An aspartate on a loop, flanked by a lysine and a tyrosine, offers its negative charge at the binding site of this target, a heavy metal-associated domain protein from Eubacteriales. The binder is a helical minibinder of 77 residues. All structures and binding outcomes here are computed predictions, and none is a laboratory measurement.

Target sequence: MEKTMKIEGMMCGHCEATVKKTLEAIDGVSAAKVSHEEDKAIVMLSKEVSDKTLKNAVEEKDYKVLEIQ

Starting binder sequence: SPRRDLRLALLVVFDYLRARGLASRRQIVEIYRGILRNRSYQRNMIWRYRRAVRAGSREAFERMAQRMGEAMLAYLQ

That aspartate is the target's D62, and at the start it forms salt bridges with binder R48, R51 and R67. The binder's helix 3 lies across target E8, G9 and M11 and reaches the stretch from E59 to K64, while helix 4 also meets target M11 and H14. Every substitution is in the binder, and each mutant is compared with the parent, meaning the best design so far.

What happens with V13T and Y41F? V13 in helix 1 has no lasting contact with the target, while Y41 in helix 3 rests against target G9 and M11.

Predicted binding is stronger, and this mutant becomes the parent. F41 keeps both contacts, T13 stays off the interface, and binder R48 gains a hydrogen bond to the target's D62 backbone. A ring without a hydroxyl may suit the nonpolar glycine and methionine patch, though either substitution could be responsible.

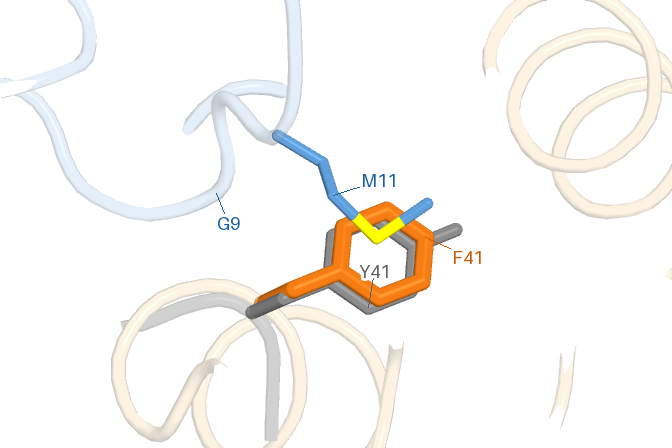
Y41F beside target G9 and M11, with the old side chain gray, the new one orange and target residues blue. Here and below, any dashes link polar atoms that lie close in one sampled model; only those that persist from model to model count as bonds in the text.

How does a mutant with R43N, Q66R and A71D fare? R43 in helix 3 lies against target E8, and neither Q66 nor A71 in helix 4 makes steady contact.

The trio is expected to help and is carried forward. N43 adds a hydrogen bond to target E8, D71 touches and hydrogen-bonds to target Y63, and R66 finds no partner. Binder R63 now bonds to the target's E60 backbone as R67 shifts from there to that of K61, and binder R48 loses its salt bridge. The new hydrogen bonds plausibly outweigh that loss.

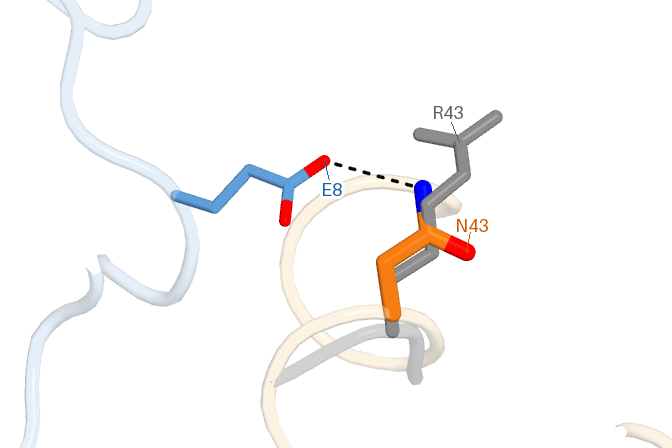
R43N next to target E8.

What follows from W47R with D71E? W47 in helix 3 spreads over target E59, D62, Y63 and K64, and D71 bonds to target Y63.

Predicted binding is much weaker, so the parent stays. R47 forms a salt bridge with target E8 but keeps only K64 of the four old partners, and binder F41 and N44 lose contacts with target G9 and E8, respectively. E71 retains its bond and reaches target C15, which makes losing the broad tryptophan ring the likelier cause.

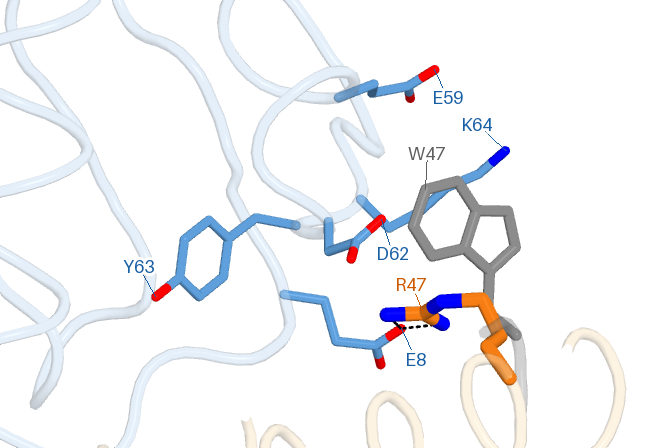
W47R among target E8, E59, D62, Y63 and K64.

Do I31G and R48Y help or hurt? I31 in helix 2 only grazes target M11, while R48 in helix 3 leans on target D62 and bonds to its backbone.

They are expected to hurt badly and are dropped. Y48 still hydrogen-bonds to D62 and some contacts appear elsewhere, but binder F41 leaves target G9 and binder N44 loses its bond to the target's E8 backbone. Glycine may destabilize helix 2, or the bulky ring may displace helix 3.

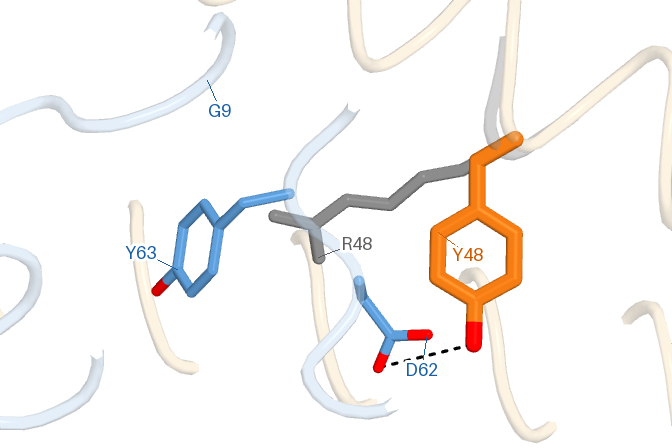
R48Y with target G9, D62 and Y63.

What about N43S and R67Y? N43 hydrogen-bonds to target E8, and R67 in helix 4 pairs with target D62 while bonding to the K61 backbone.

This mutant has far weaker predicted binding. S43 and Y67 merely brush target E8 and D62, respectively, and binder R63 loses its bond to target E60. Serine is probably too short, and tyrosine lacks the charge for a salt bridge.

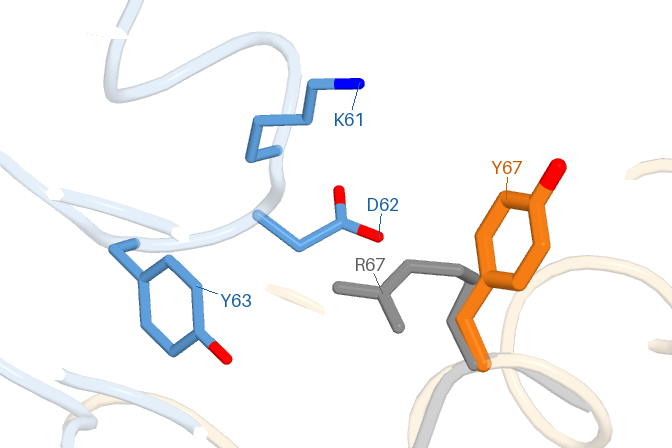
R67Y near target K61, D62 and Y63.

What is the effect of N44E with R48Y? N44 in helix 3 nestles against target E8 and G9 and bonds to the backbones of E8 and D62. R48 also bonds to the D62 backbone.

Predicted binding is much weaker, and the binder cannot be placed reliably, so there are no contacts to read. A glutamate side chain cannot donate hydrogen bonds as asparagine does, and the two target acids may repel it. R48Y has already appeared in a losing mutant and may share the blame.

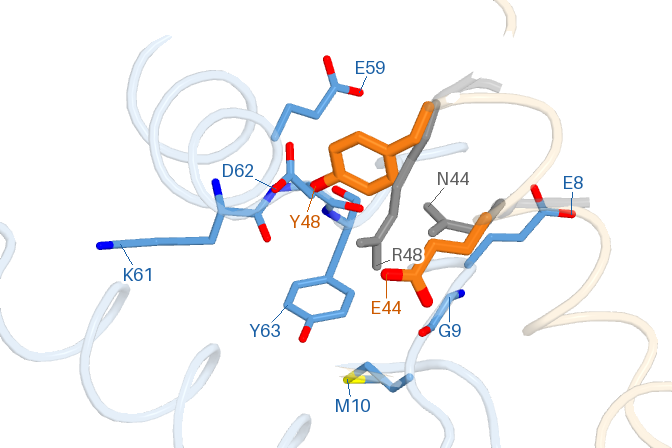
N44E and R48Y laid onto the parent's pose, near target E8, G9 and D62.

How do R51N and R67I fare? R51 in helix 3 and R67 both form salt bridges with target D62, and R67 also bonds to the target's K61 backbone.

The pair is expected to hurt greatly. N51 has no stable contact, and I67 scarcely reaches D62. Shorter, neutral side chains presumably leave the aspartate's charge poorly matched.

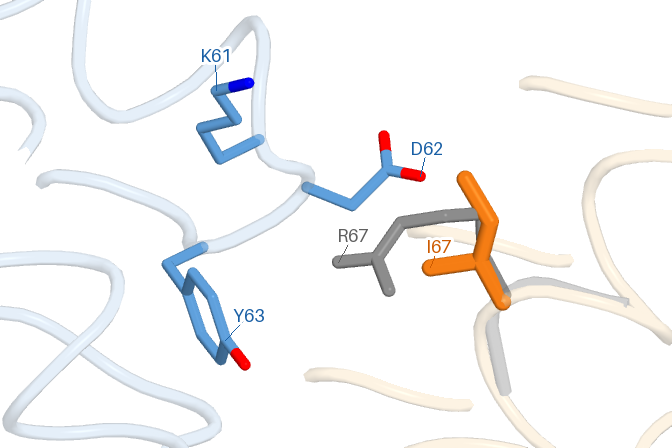
R67I beside target K61, D62 and Y63.

What if N43S and R67Y are joined by A74I? In the parent, N43 bonds to target E8, R67 holds target K61 and D62, and A74 in helix 4 sits against target H14.

Predicted binding is far weaker, with no dependable arrangement of the complex. The first two substitutions are already costly together. Their mutant could still be placed, however, which hints that isoleucine adds crowding near H14.

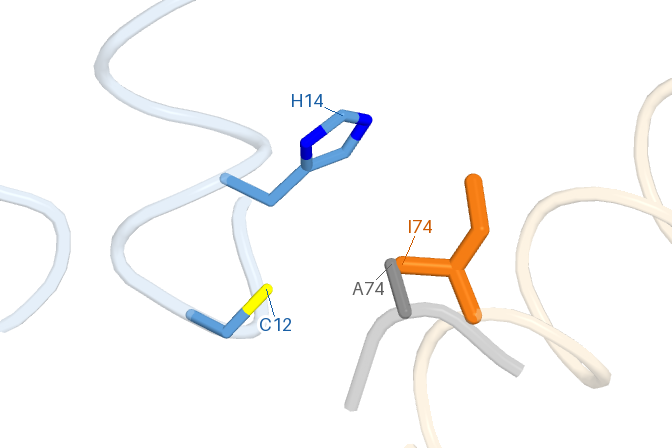
A74I near target C12 and H14.

What comes of I31L and R67E? I31 lightly touches target M11, and R67 engages the target's K61 backbone and D62 side chain.

These substitutions are expected to hurt severely, and the binder's position becomes uncertain. Leucine is a mild change at the edge of the site, so a negative charge facing D62 is the likelier problem.

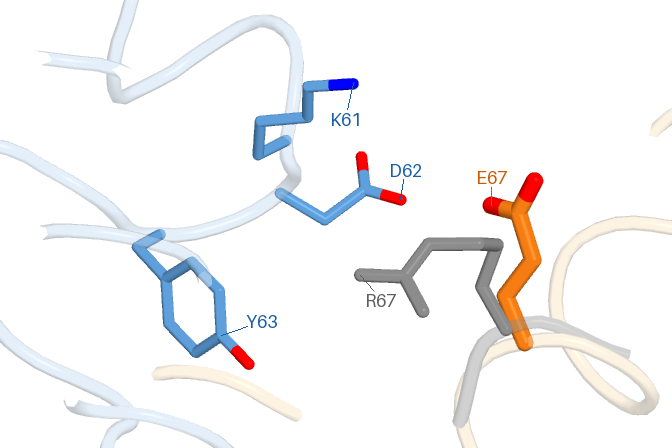
R67E with target K61, D62 and Y63.

Do R48N and R63H help or hurt? R48 lies against target D62 and bonds to its backbone. Binder R63 in helix 4 forms a salt bridge with D62 and bonds to the target's E60 backbone.

Predicted binding is stronger, making this mutant the parent. N48 keeps the backbone bond, and H63 hydrogen-bonds to D62. Binder R67 gains a bond to target Y63, binder D71 reaches target C15, and binder N44 trades the target's E8 backbone for that of K64. With R51 and R67 already pairing with D62, removing two other arginines may ease crowding and repulsion within the binder.

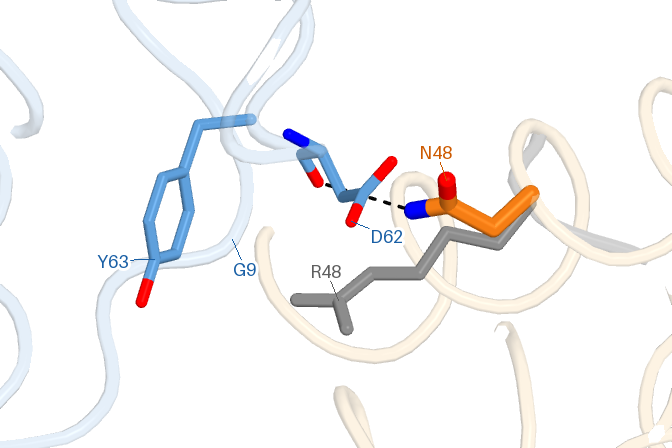
R48N beside target G9, D62 and Y63.

What happens with G34Y, S40R and N48Y? G34 in helix 2 skims target M11, S40 in helix 3 bonds to target D39 and the G9 backbone, and N48 bonds to the target's D62 backbone.

Much weaker binding is predicted, without a trustworthy pose. All three side chains grow considerably and may not fit, though their effects cannot be separated.

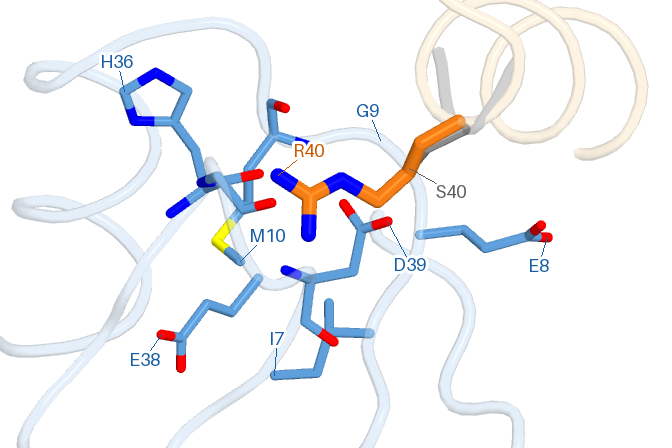
S40R laid onto the parent's pose, near target E8, G9, M10 and D39.

How does the parent respond to S40T and A74S? S40 hydrogen-bonds to target G9 and D39, and A74 touches target H14.

Small as they are, these substitutions are expected to hurt a great deal. T40 rests against target E8 and D39 without either hydrogen bond, and binder I35 loses contact with target M11. S74 still meets H14, so a plausible cause is that threonine's extra methyl turns its hydroxyl out of position.

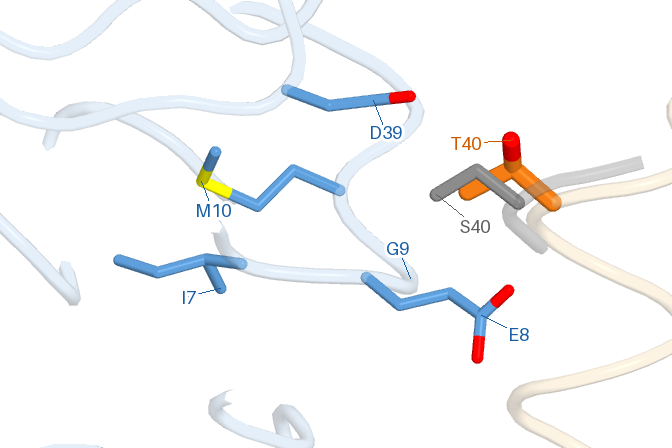
S40T among target I7, E8, G9, M10 and D39.

What do N48K and R51T do? N48 bonds to the target's D62 backbone, while R51 pairs with D62 and bonds to the target's E59 backbone.

They make predicted binding far weaker. K48 keeps the backbone bond and lies against D62, but T51 falls out of contact and binder R67 loses its bond to target Y63. A positive charge at 48 apparently cannot replace the salt bridge from 51.

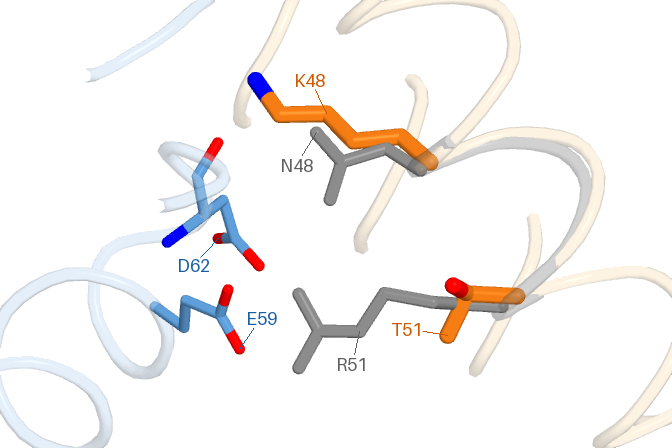
N48K and R51T with target E59 and D62.

What results from N44W, W47E and R67E? N44 touches target E8 and G9 and bonds to the D62 and K64 backbones. W47 covers target E59 and D62 through K64, and R67 engages target K61, D62 and Y63.

Predicted binding is much weaker, and no reliable complex emerges. Tryptophan may be too large for position 44, and both glutamates would face an already acidic surface.

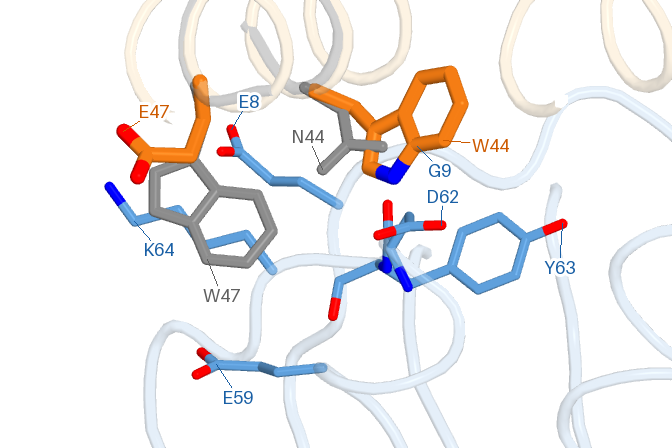
N44W and W47E laid onto the parent's pose, near target E8, G9, E59 and D62.

How do N38E, N43Q and R67S fare? N38, in a binder loop, grazes target M10 and M11. N43 bonds to target E8, and R67 to target K61, D62 and Y63.

The set is expected to hurt substantially. E38 only brushes target M11, Q43 loses the hydrogen bond to E8, and S67 manages just a hydrogen bond to D62. Serine probably lacks the reach and charge needed, while glutamine may overshoot its partner.

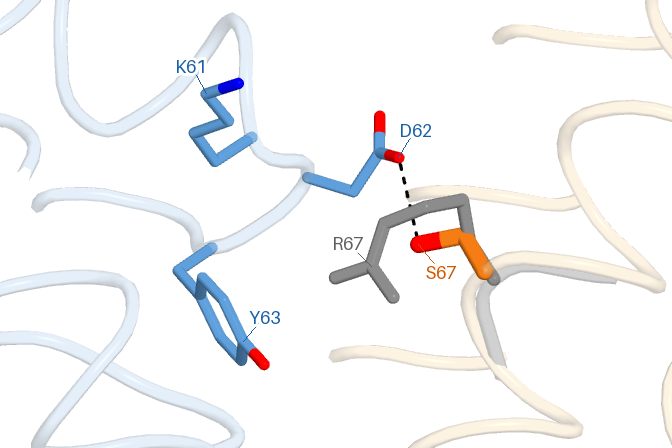
R67S near target K61, D62 and Y63.

What about I35V, S40K and D71W? I35 in helix 2 touches target M11, S40 bonds to target G9 and D39, and D71 meets target C15 and bonds to target Y63.

Far weaker binding is predicted despite new contacts. K40 pairs with target D39 and bonds to the H36 backbone, and W71 lies against target M11, D62 and Y63. However, V35 leaves M11, the hydrogen bonds from 40 to G9 and from 71 to Y63 vanish, and binder F41 and N44 lose contacts. The larger side chains may lever helix 3 out of place.

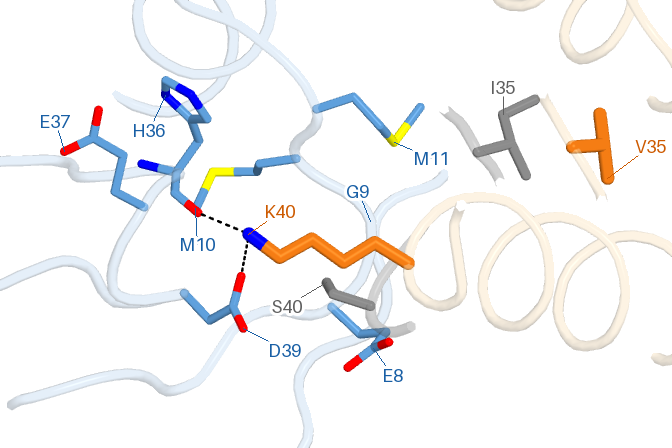
S40K and I35V with target G9, M11, H36 and D39.

What follows from N44V with W47R? N44 sits against target E8 and G9 and bonds to the D62 and K64 backbones, while W47 spans target E59, D62, Y63 and K64.

The pair is expected to hurt heavily, and the binder's placement is unresolved. Valine has no side-chain hydrogen bonds to offer and arginine lacks tryptophan's broad ring, so helix 3 probably loses its central anchors.

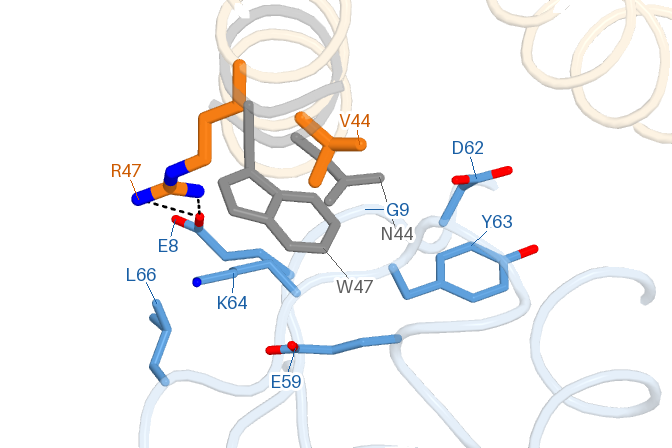
N44V and W47R laid onto the parent's pose, near target E8, G9, D62 and K64.

The best design overall is the mutant that introduces R48N and R63H, which also carries V13T, Y41F, R43N, Q66R and A71D. Its predicted binding is far stronger than that of the starting design, and its interface is modelled with confidence.

Final binder sequence: SPRRDLRLALLVTFDYLRARGLASRRQIVEIYRGILRNRSFQNNMIWNYRRAVRAGSREAFEHMARRMGEDMLAYLQ

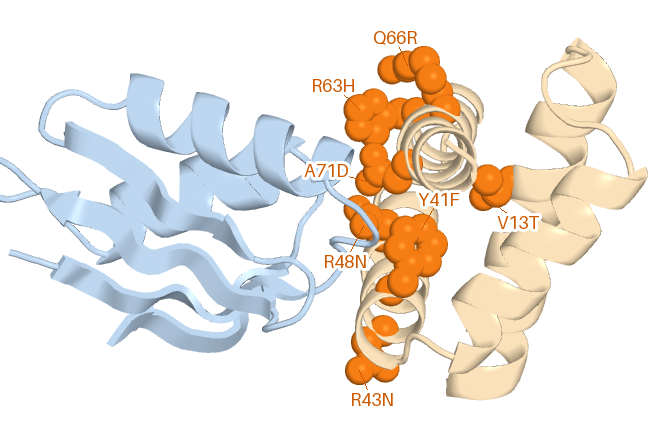
The final complex, with the target pale blue, the binder pale orange and side chains that differ from the start as orange spheres.

The predictions favor a binder whose helix 3 fits closely across the target's G9 and D62 loops. Because every mutant combines substitutions, the preferences at single positions are inferences. Helix 3 does best with compact hydrogen-bonding side chains: S40 for target G9 and D39, N43 for target E8, N44 for the target's D62 and K64 backbones, and N48 for the D62 backbone. Aromatic rings supply the broad contacts, with F41 against target G9 and M11 and W47 over target E59 and D62 through K64. Binder I35 and Y75 add cover for target M11.

Around target D62, the predictions favor arginines at 51 and 67, supported by smaller polar residues at 48 and 63. Helix 4 also offers D71 to target Y63 and C15, and the small A74 to target H14. The changes to avoid are those found in mutants with much weaker predicted binding: replacing N43, N44, W47, R51 or R67, enlarging S40, putting tyrosine at 48, or placing acids at 44, 47 or 67, close to the target's D62.